# Fitting a helical minibinder to a DUF1579 protein

How do you cover oily side chains on a set of β-strands without stranding the polar groups beside them? That is the problem posed by this site on a DUF1579 domain-containing protein from Actinomycetes. Our 74-residue minibinder meets it with its first and third helices.

Target sequence: MGHRLALMSDFEFLTGDWIVANRLLVHRLAGGEEEWRELDATAHCHTVFEGGANFDEIVFADGSRGCTLRLFDPATGLWSLYWSNNATGRLFPPVTGRFADGVGVFEGEEEHEGRLVKVRYIWSRVDTGTPRWEQAYSGDGGATWERNWVMDFRRP

Starting binder: SLDRAIDIFLRALLREVREMAARSGDDDGRDDARAIQQAAQSFRATRSSMSDEDKIQKFIQILQLFQEFRRRNR

Predicted structure:
């Protein structure tokens, strides 16, 4: 058995408190004008199981809240990232993926306006103290991707 | 707090369990839904004595039950 349950810290960079600058695409997969809005947030991430899991809450300036649980599976070497928020009350299907060369790429599926779309998260700049998270949707099975949410993190 | 954040997940999960159970025409689907509901209720009743790590581990167990339930009832 070459792997142990407790792992080093693909997400250790994320532990603790953050100020988060959000940019959100207003009209997603709409084919028209590209309008972005900004929204400030704060976040706190707990790391447990010696890095094998982490859990955060993000609180947006509009009063809404979101939570992410990230779980490492040592048998596959993959992370599963689960998201929910108090606005929708839904548990989204997880995105799954891994880090390579300092960039984390995680993919899954999500319902958008009654249709199933592919969703991709990208974590980057993770060794800089100012990491970035990005979300993109694909309405064509992954052939093209539209980025629709960017989070830039900084310490308080 | 961790309890509040986990509750956001639990409420969403239990809503989907109820919706899927309401669509199910068989007793096995309803029994599976009841097991998940009972696990969540038991967790909420006992979590005040748990460490953060134990809370997350118990929630992961409930989430795994839910994912199996979702897979079987698609």

All structures and binding outcomes here are computed, not measured.

## 1. R15G/E53I

The binder's Arg15 hydrogen-bonds to the target's Thr88 backbone, and Glu53 rests on the target's Phe49. R15G/E53I is predicted to harm binding and is dropped. The mutant has no reliable placement. Glycine may destabilize helix 1, though either replacement could be responsible.

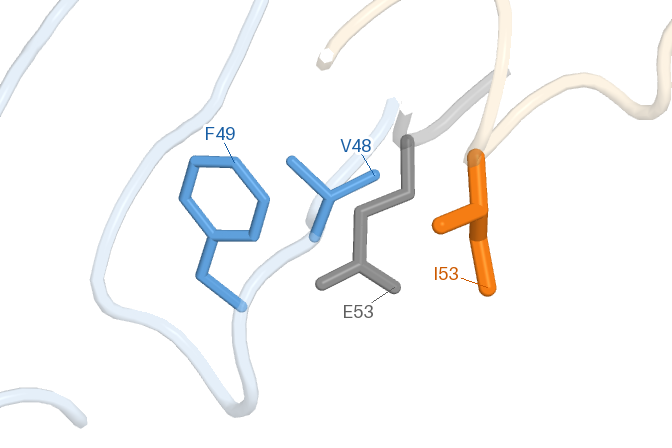
E53I beside target Val48 and Phe49, with the old side chain gray, the new one orange and the target's residues blue. In every panel, a dashed line is a polar contact in that particular model; only those that persist from model to model count as bonds in the text.

## 2. I6V/F66Y

Binder Ile6 grazes target Phe55, while binder Phe66 leans on target Leu91. The I6V/F66Y mutant's predicted grip is about the same, so the starting design stays. Valine settles against Phe55 and tyrosine keeps the Leu91 contact, as might be expected of conservative replacements.

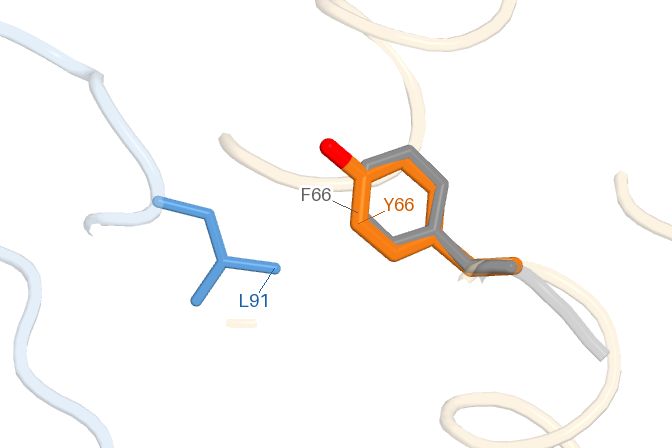
F66Y next to the target's Leu91.

## 3. A12N/F66Y

Ala12, in binder helix 1, touches the target's Gly89, Arg90 and Leu91, the last shared with binder Phe66. Given A12N/F66Y, the model expects improved binding, making this the best design so far.

Asn12 hydrogen-bonds to the target's Ser84 and the backbones of its Asn85 and Arg90, while Tyr66 stays on Leu91. An amide both donates and accepts hydrogen bonds, which plausibly suits this polar patch, although A12N is never tried alone.

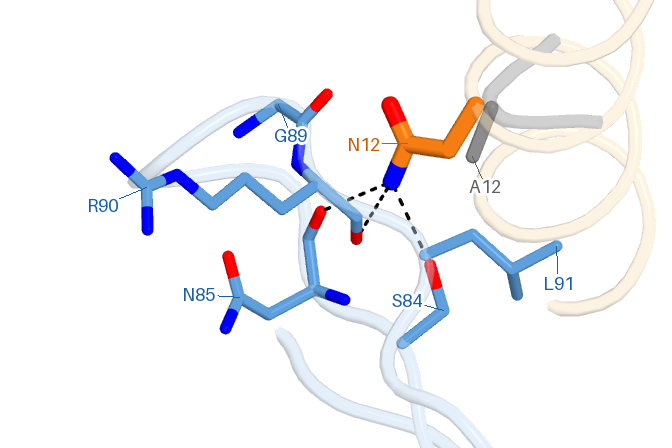
A12N among target Ser84, Asn85, Gly89, Arg90 and Leu91.

## 4. E53D/Q57E

In binder helix 3, Glu53 touches the target's Val48 and Phe49, and Gln57 also meets Phe49. E53D/Q57E is predicted to be detrimental to binding and is discarded. Glu57 keeps Phe49, but the shorter Asp53 reaches only Val48, which may account for the decline.

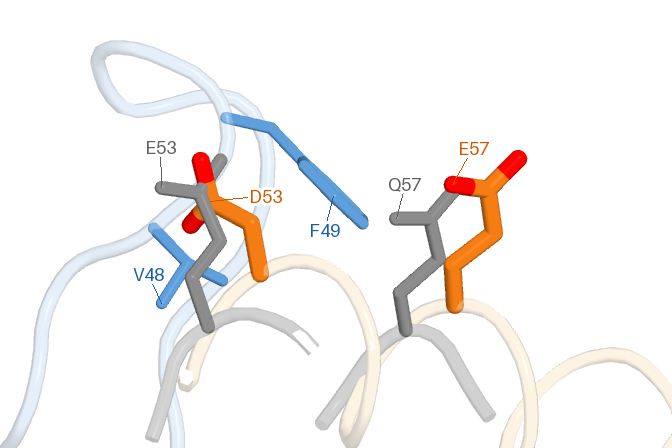
E53D/Q57E facing target Val48 and Phe49.

## 5. L2K/N12T

Binder Leu2 covers target Phe55, and Asn12 holds the new hydrogen bonds. The L2K/N12T mutant's modelled grip is far looser, so it is set aside. No convincing complex emerges. Threonine may be too short for those bonds, and lysine's charge may sit poorly against the ring.

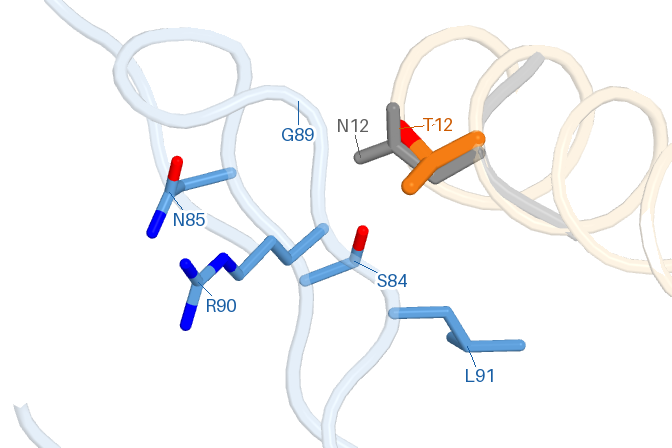
N12T laid onto the earlier design's pose, near target Ser84, Asn85 and Arg90.

## 6. F9I/L13F

The binder's Phe9 nestles among target residues including Phe55, Cys67, Tyr82 and Leu91, and its Leu13 also touches Leu91. Given F9I/L13F, expected binding is greatly diminished, and neither replacement is kept. The binder's position becomes uncertain, perhaps because isoleucine cannot fill the ring's space or Phe13 crowds its neighbours.

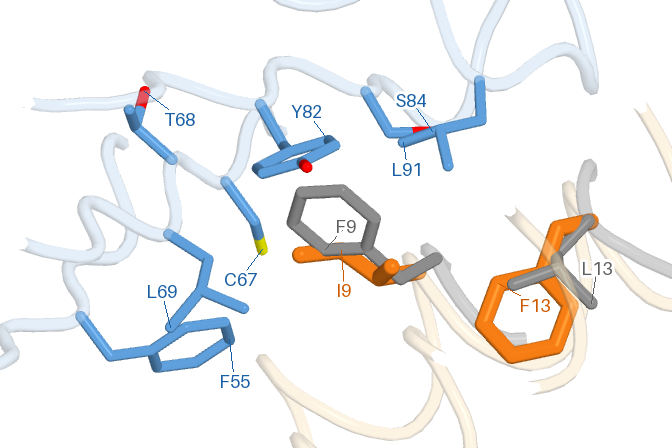
F9I/L13F amid target Phe55, Cys67, Leu69, Tyr82 and Leu91.

## 7. R34A/F59L

Arg34, in binder helix 2, has no lasting target contact, while Phe59, in helix 3, lies on the target's Phe55 and Leu69. R34A/F59L is predicted to benefit binding greatly and becomes the best design so far.

Leu59 keeps Phe55, and binder Phe9 now reaches Leu69. Ala34 stays off the interface. Leucine may let the surfaces nest better, and alanine may steady its helix, but their contributions cannot be separated.

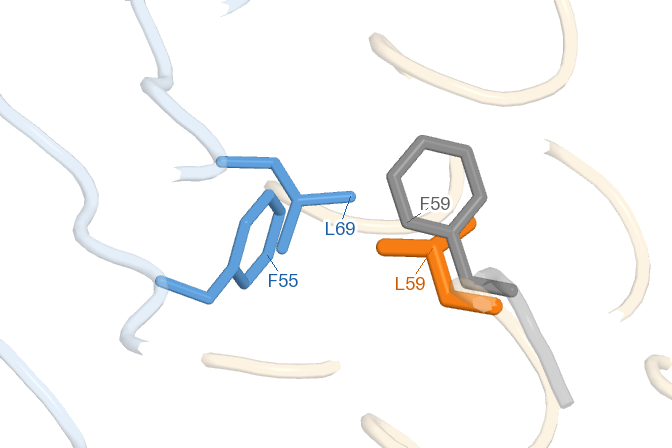
F59L against target Phe55 and Leu69.

## 8. F9Y/D52E

Binder Phe9 contacts the target's Phe55, Cys67, Leu69, Tyr82 and Leu91, while binder Asp52 skims target His46. The F9Y/D52E mutant's computed grip is much looser, and it is dropped.

Glu52 hydrogen-bonds to His46, but Tyr9 loses Phe55 and Leu69, and Asn12 loses its bond to target Arg90. Accommodating a hydroxyl in oily surroundings may displace the ring.

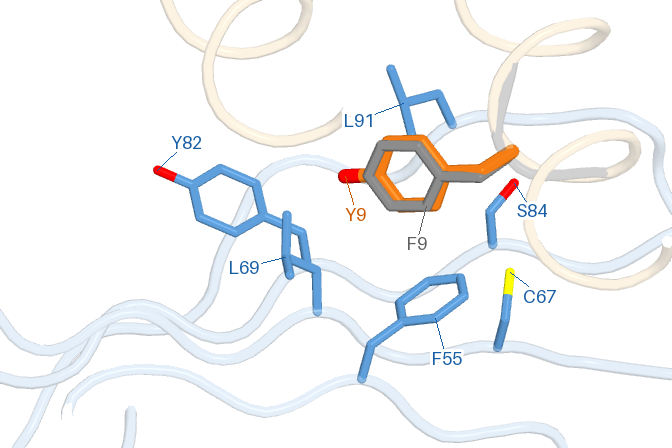
F9Y among target Phe55, Cys67, Leu69, Tyr82, Ser84 and Leu91.

## 9. F9S/R11E

Binder Phe9 occupies that same hydrophobic patch, and Arg11 just brushes the target's Asn86. Given F9S/R11E, the model expects far weaker binding, so both are discarded. No dependable arrangement is found, plausibly because small, polar serine leaves the patch uncovered. The charge reversal may also contribute.

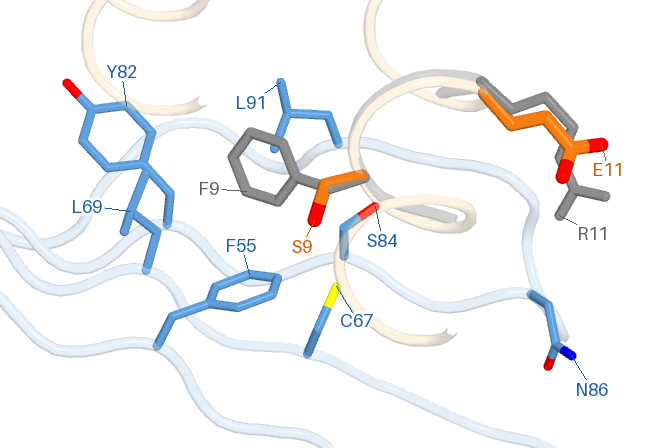
F9S/R11E laid onto the earlier design's pose, near target Phe55, Tyr82 and Asn86.

## 10. L2A/I60V

Binder Leu2 touches target His46 and Phe55, and binder Ile60 touches target Phe49, Leu69 and Leu71. L2A/I60V is predicted to help binding and becomes the best design so far.

Ala2 keeps His46, Val60 keeps Phe49 and Leu71, and binder Leu63 picks up Leu69. Trimming the pair may give neighbouring side chains room to settle.

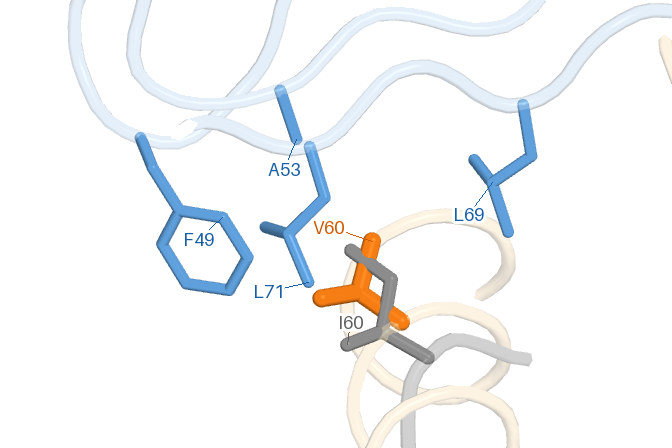
I60V beside target Phe49, Ala53, Leu69 and Leu71.

## 11. I8M/E53D

Binder Ile8 lies against the target's Arg65, Cys67, Asn85 and Asn86, and binder Glu53 now touches only target Val48. The I8M/E53D mutant's predicted grip is essentially unchanged, and it is not adopted.

Met8 adds target Gly66, and Asp53 keeps Val48. Salt bridges appear elsewhere, but Asn12 loses its bond to target Arg90, so gains and losses may cancel.

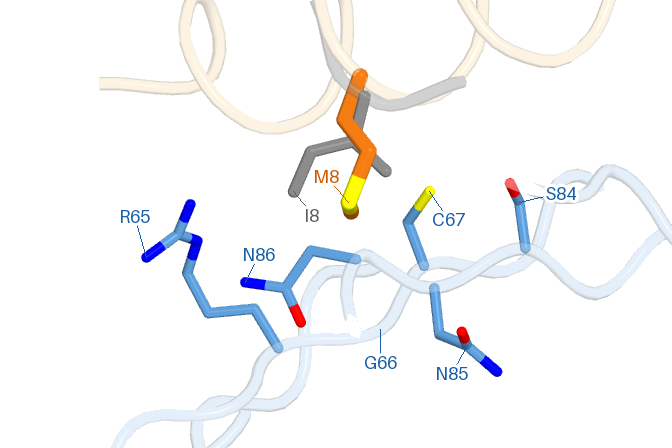
I8M near target Arg65, Gly66, Cys67, Asn85 and Asn86.

## 12. L13M/R47I

Binder Leu13 rests on target Leu91, while Arg47, in helix 2, has no consistent target partner. Given L13M/R47I, expected binding falls sharply, and the pair is rejected. Met13 still touches Leu91, Ile47 stays off the interface, and binder Ala2 loses target His46. These contacts do not explain so large a drop.

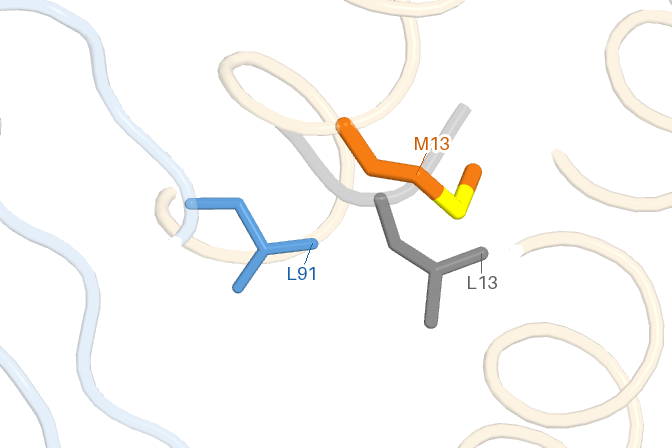
L13M next to the target's Leu91.

## 13. I8A/L63N

Binder Ile8 sits between target Arg65 and Asn86, and binder Leu63 covers target Leu69, Leu71 and Tyr82. I8A/L63N is predicted to be highly detrimental to binding and is dropped.

Ala8 loses its hold on the target, and Asn63 hydrogen-bonds to Tyr82 but gives up Leu69. Binder Phe9 and Asn12 also shed contacts, suggesting that helix 1 is less well seated.

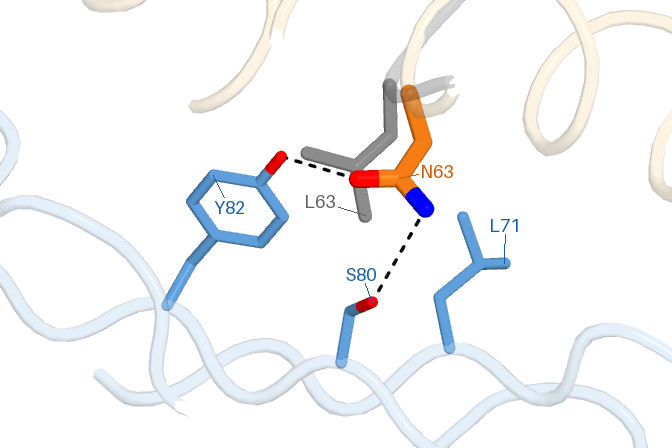
L63N near target Leu71, Ser80 and Tyr82, with the old binder laid onto the new pose.

## 14. L13M/L63A

Binder Leu13 meets target Leu91, and Leu63 meets target Leu69, Leu71 and Tyr82. The L13M/L63A mutant's modelled grip is roughly as before, so the best design so far stands.

Met13 keeps Leu91, while Ala63 scarcely reaches the target. Bulk at position 63 seems dispensable, and the tolerance of methionine here casts suspicion on R47I in mutant 12.

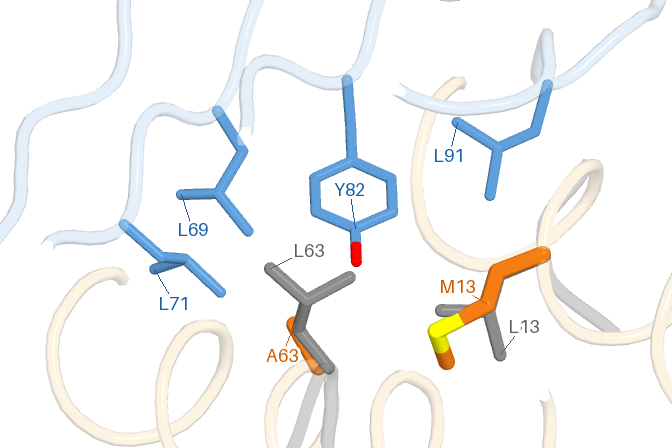
L13M/L63A facing target Leu69, Leu71, Tyr82 and Leu91.

## 15. E53D/Q57E

Binder Glu53 touches target Val48, and binder Gln57 now touches target Val48 and Phe49. Given E53D/Q57E, the model expects largely unaltered binding, and the pair is not kept. Those contacts all survive. Unlike in mutant 4, Glu53 has no Phe49 contact to lose, which may explain the difference.

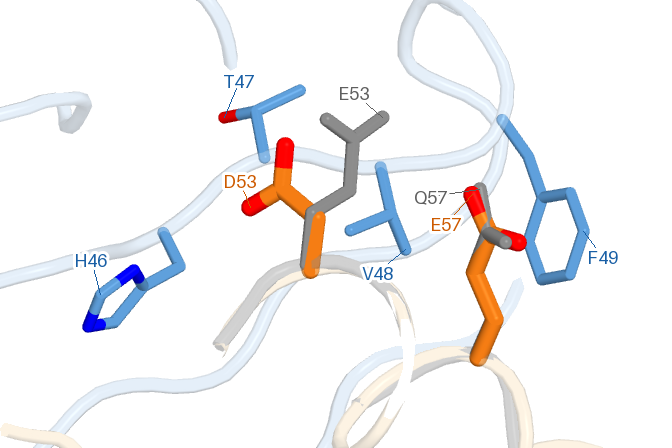
E53D/Q57E along target His46, Thr47, Val48 and Phe49.

## 16. I8M/Q57E

Binder Ile8 meets target Arg65, Cys67, Asn85 and Asn86, while Gln57 rests on target Val48 and Phe49. I8M/Q57E is predicted to be about neutral for binding and is left behind. Both positions keep their partners, and Met8 adds target Gly66. Again, new salt bridges may be offset by Asn12's lost bond to target Arg90.

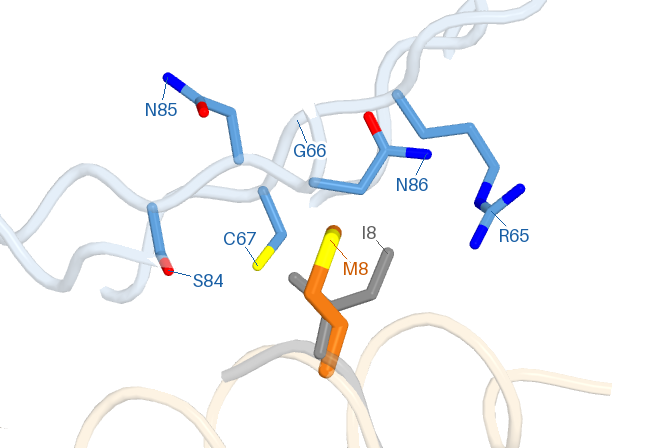
I8M beside target Arg65, Gly66, Cys67, Asn85 and Asn86.

## 17. D52S/R70Y

Binder Asp52 leans on target His46, and binder Arg70 grazes target Pro93 and Pro94. The D52S/R70Y mutant's predicted grip is much the same, so neither replacement is kept. Tyr70 lies against Pro94 while Ser52 lets go of His46, possibly an even trade.

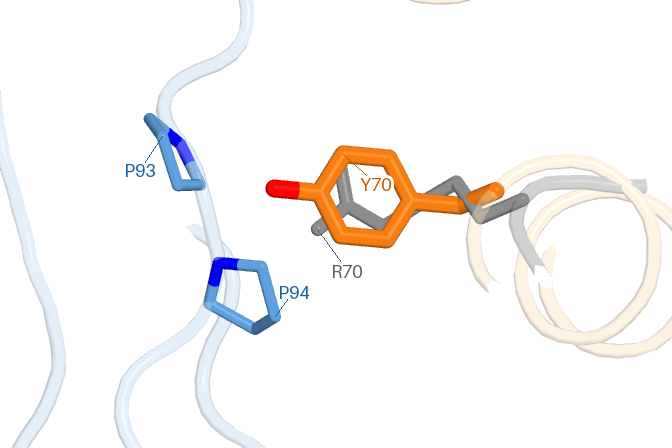
R70Y near target Pro93 and Pro94.

## What this target wants

The overall best design is mutant 10, carrying L2A/A12N/R34A/F59L/I60V/F66Y. Its interface is confidently modelled, and it is predicted to bind far better than the start.

Final binder: SADRAIDIFLRNLLREVREMAARSGDDDGRDDAAAIQQAAQSFRATRSSMSDEDKIQKLVQILQLYQEFRRRNR

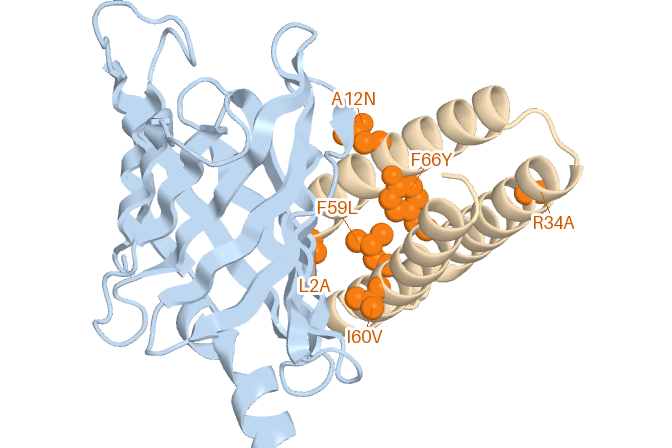
The final complex, with the target pale blue, the binder pale orange and side chains that differ from the start as orange spheres.

On binder helix 1, the predictions favor phenylalanine at position 9, over the target's hydrophobic patch, and asparagine at 12, bonding to target Ser84 and the nearby backbone. A sizeable nonpolar side chain suits position 8. Every mutant replacing Phe9 or Asn12 fares far worse, though each carries a second replacement.

On helix 3, they favor modest aliphatic side chains, with Leu59 and Val60 covering the target's Phe49, Phe55, Leu69 and Leu71. These arrive alongside Ala34 and Ala2, so the credit is shared. Binder positions 53, 57 and 70 look more forgiving in the final design, and 63 accepts alanine.

The predictions argue against hydroxyl-bearing or smaller side chains at position 9, threonine at 12, and the pairs R15G/E53I, L13M/R47I and I8A/L63N. Extra polar contacts bring no predicted gain in mutants that also disturb Asn12's hydrogen bonds.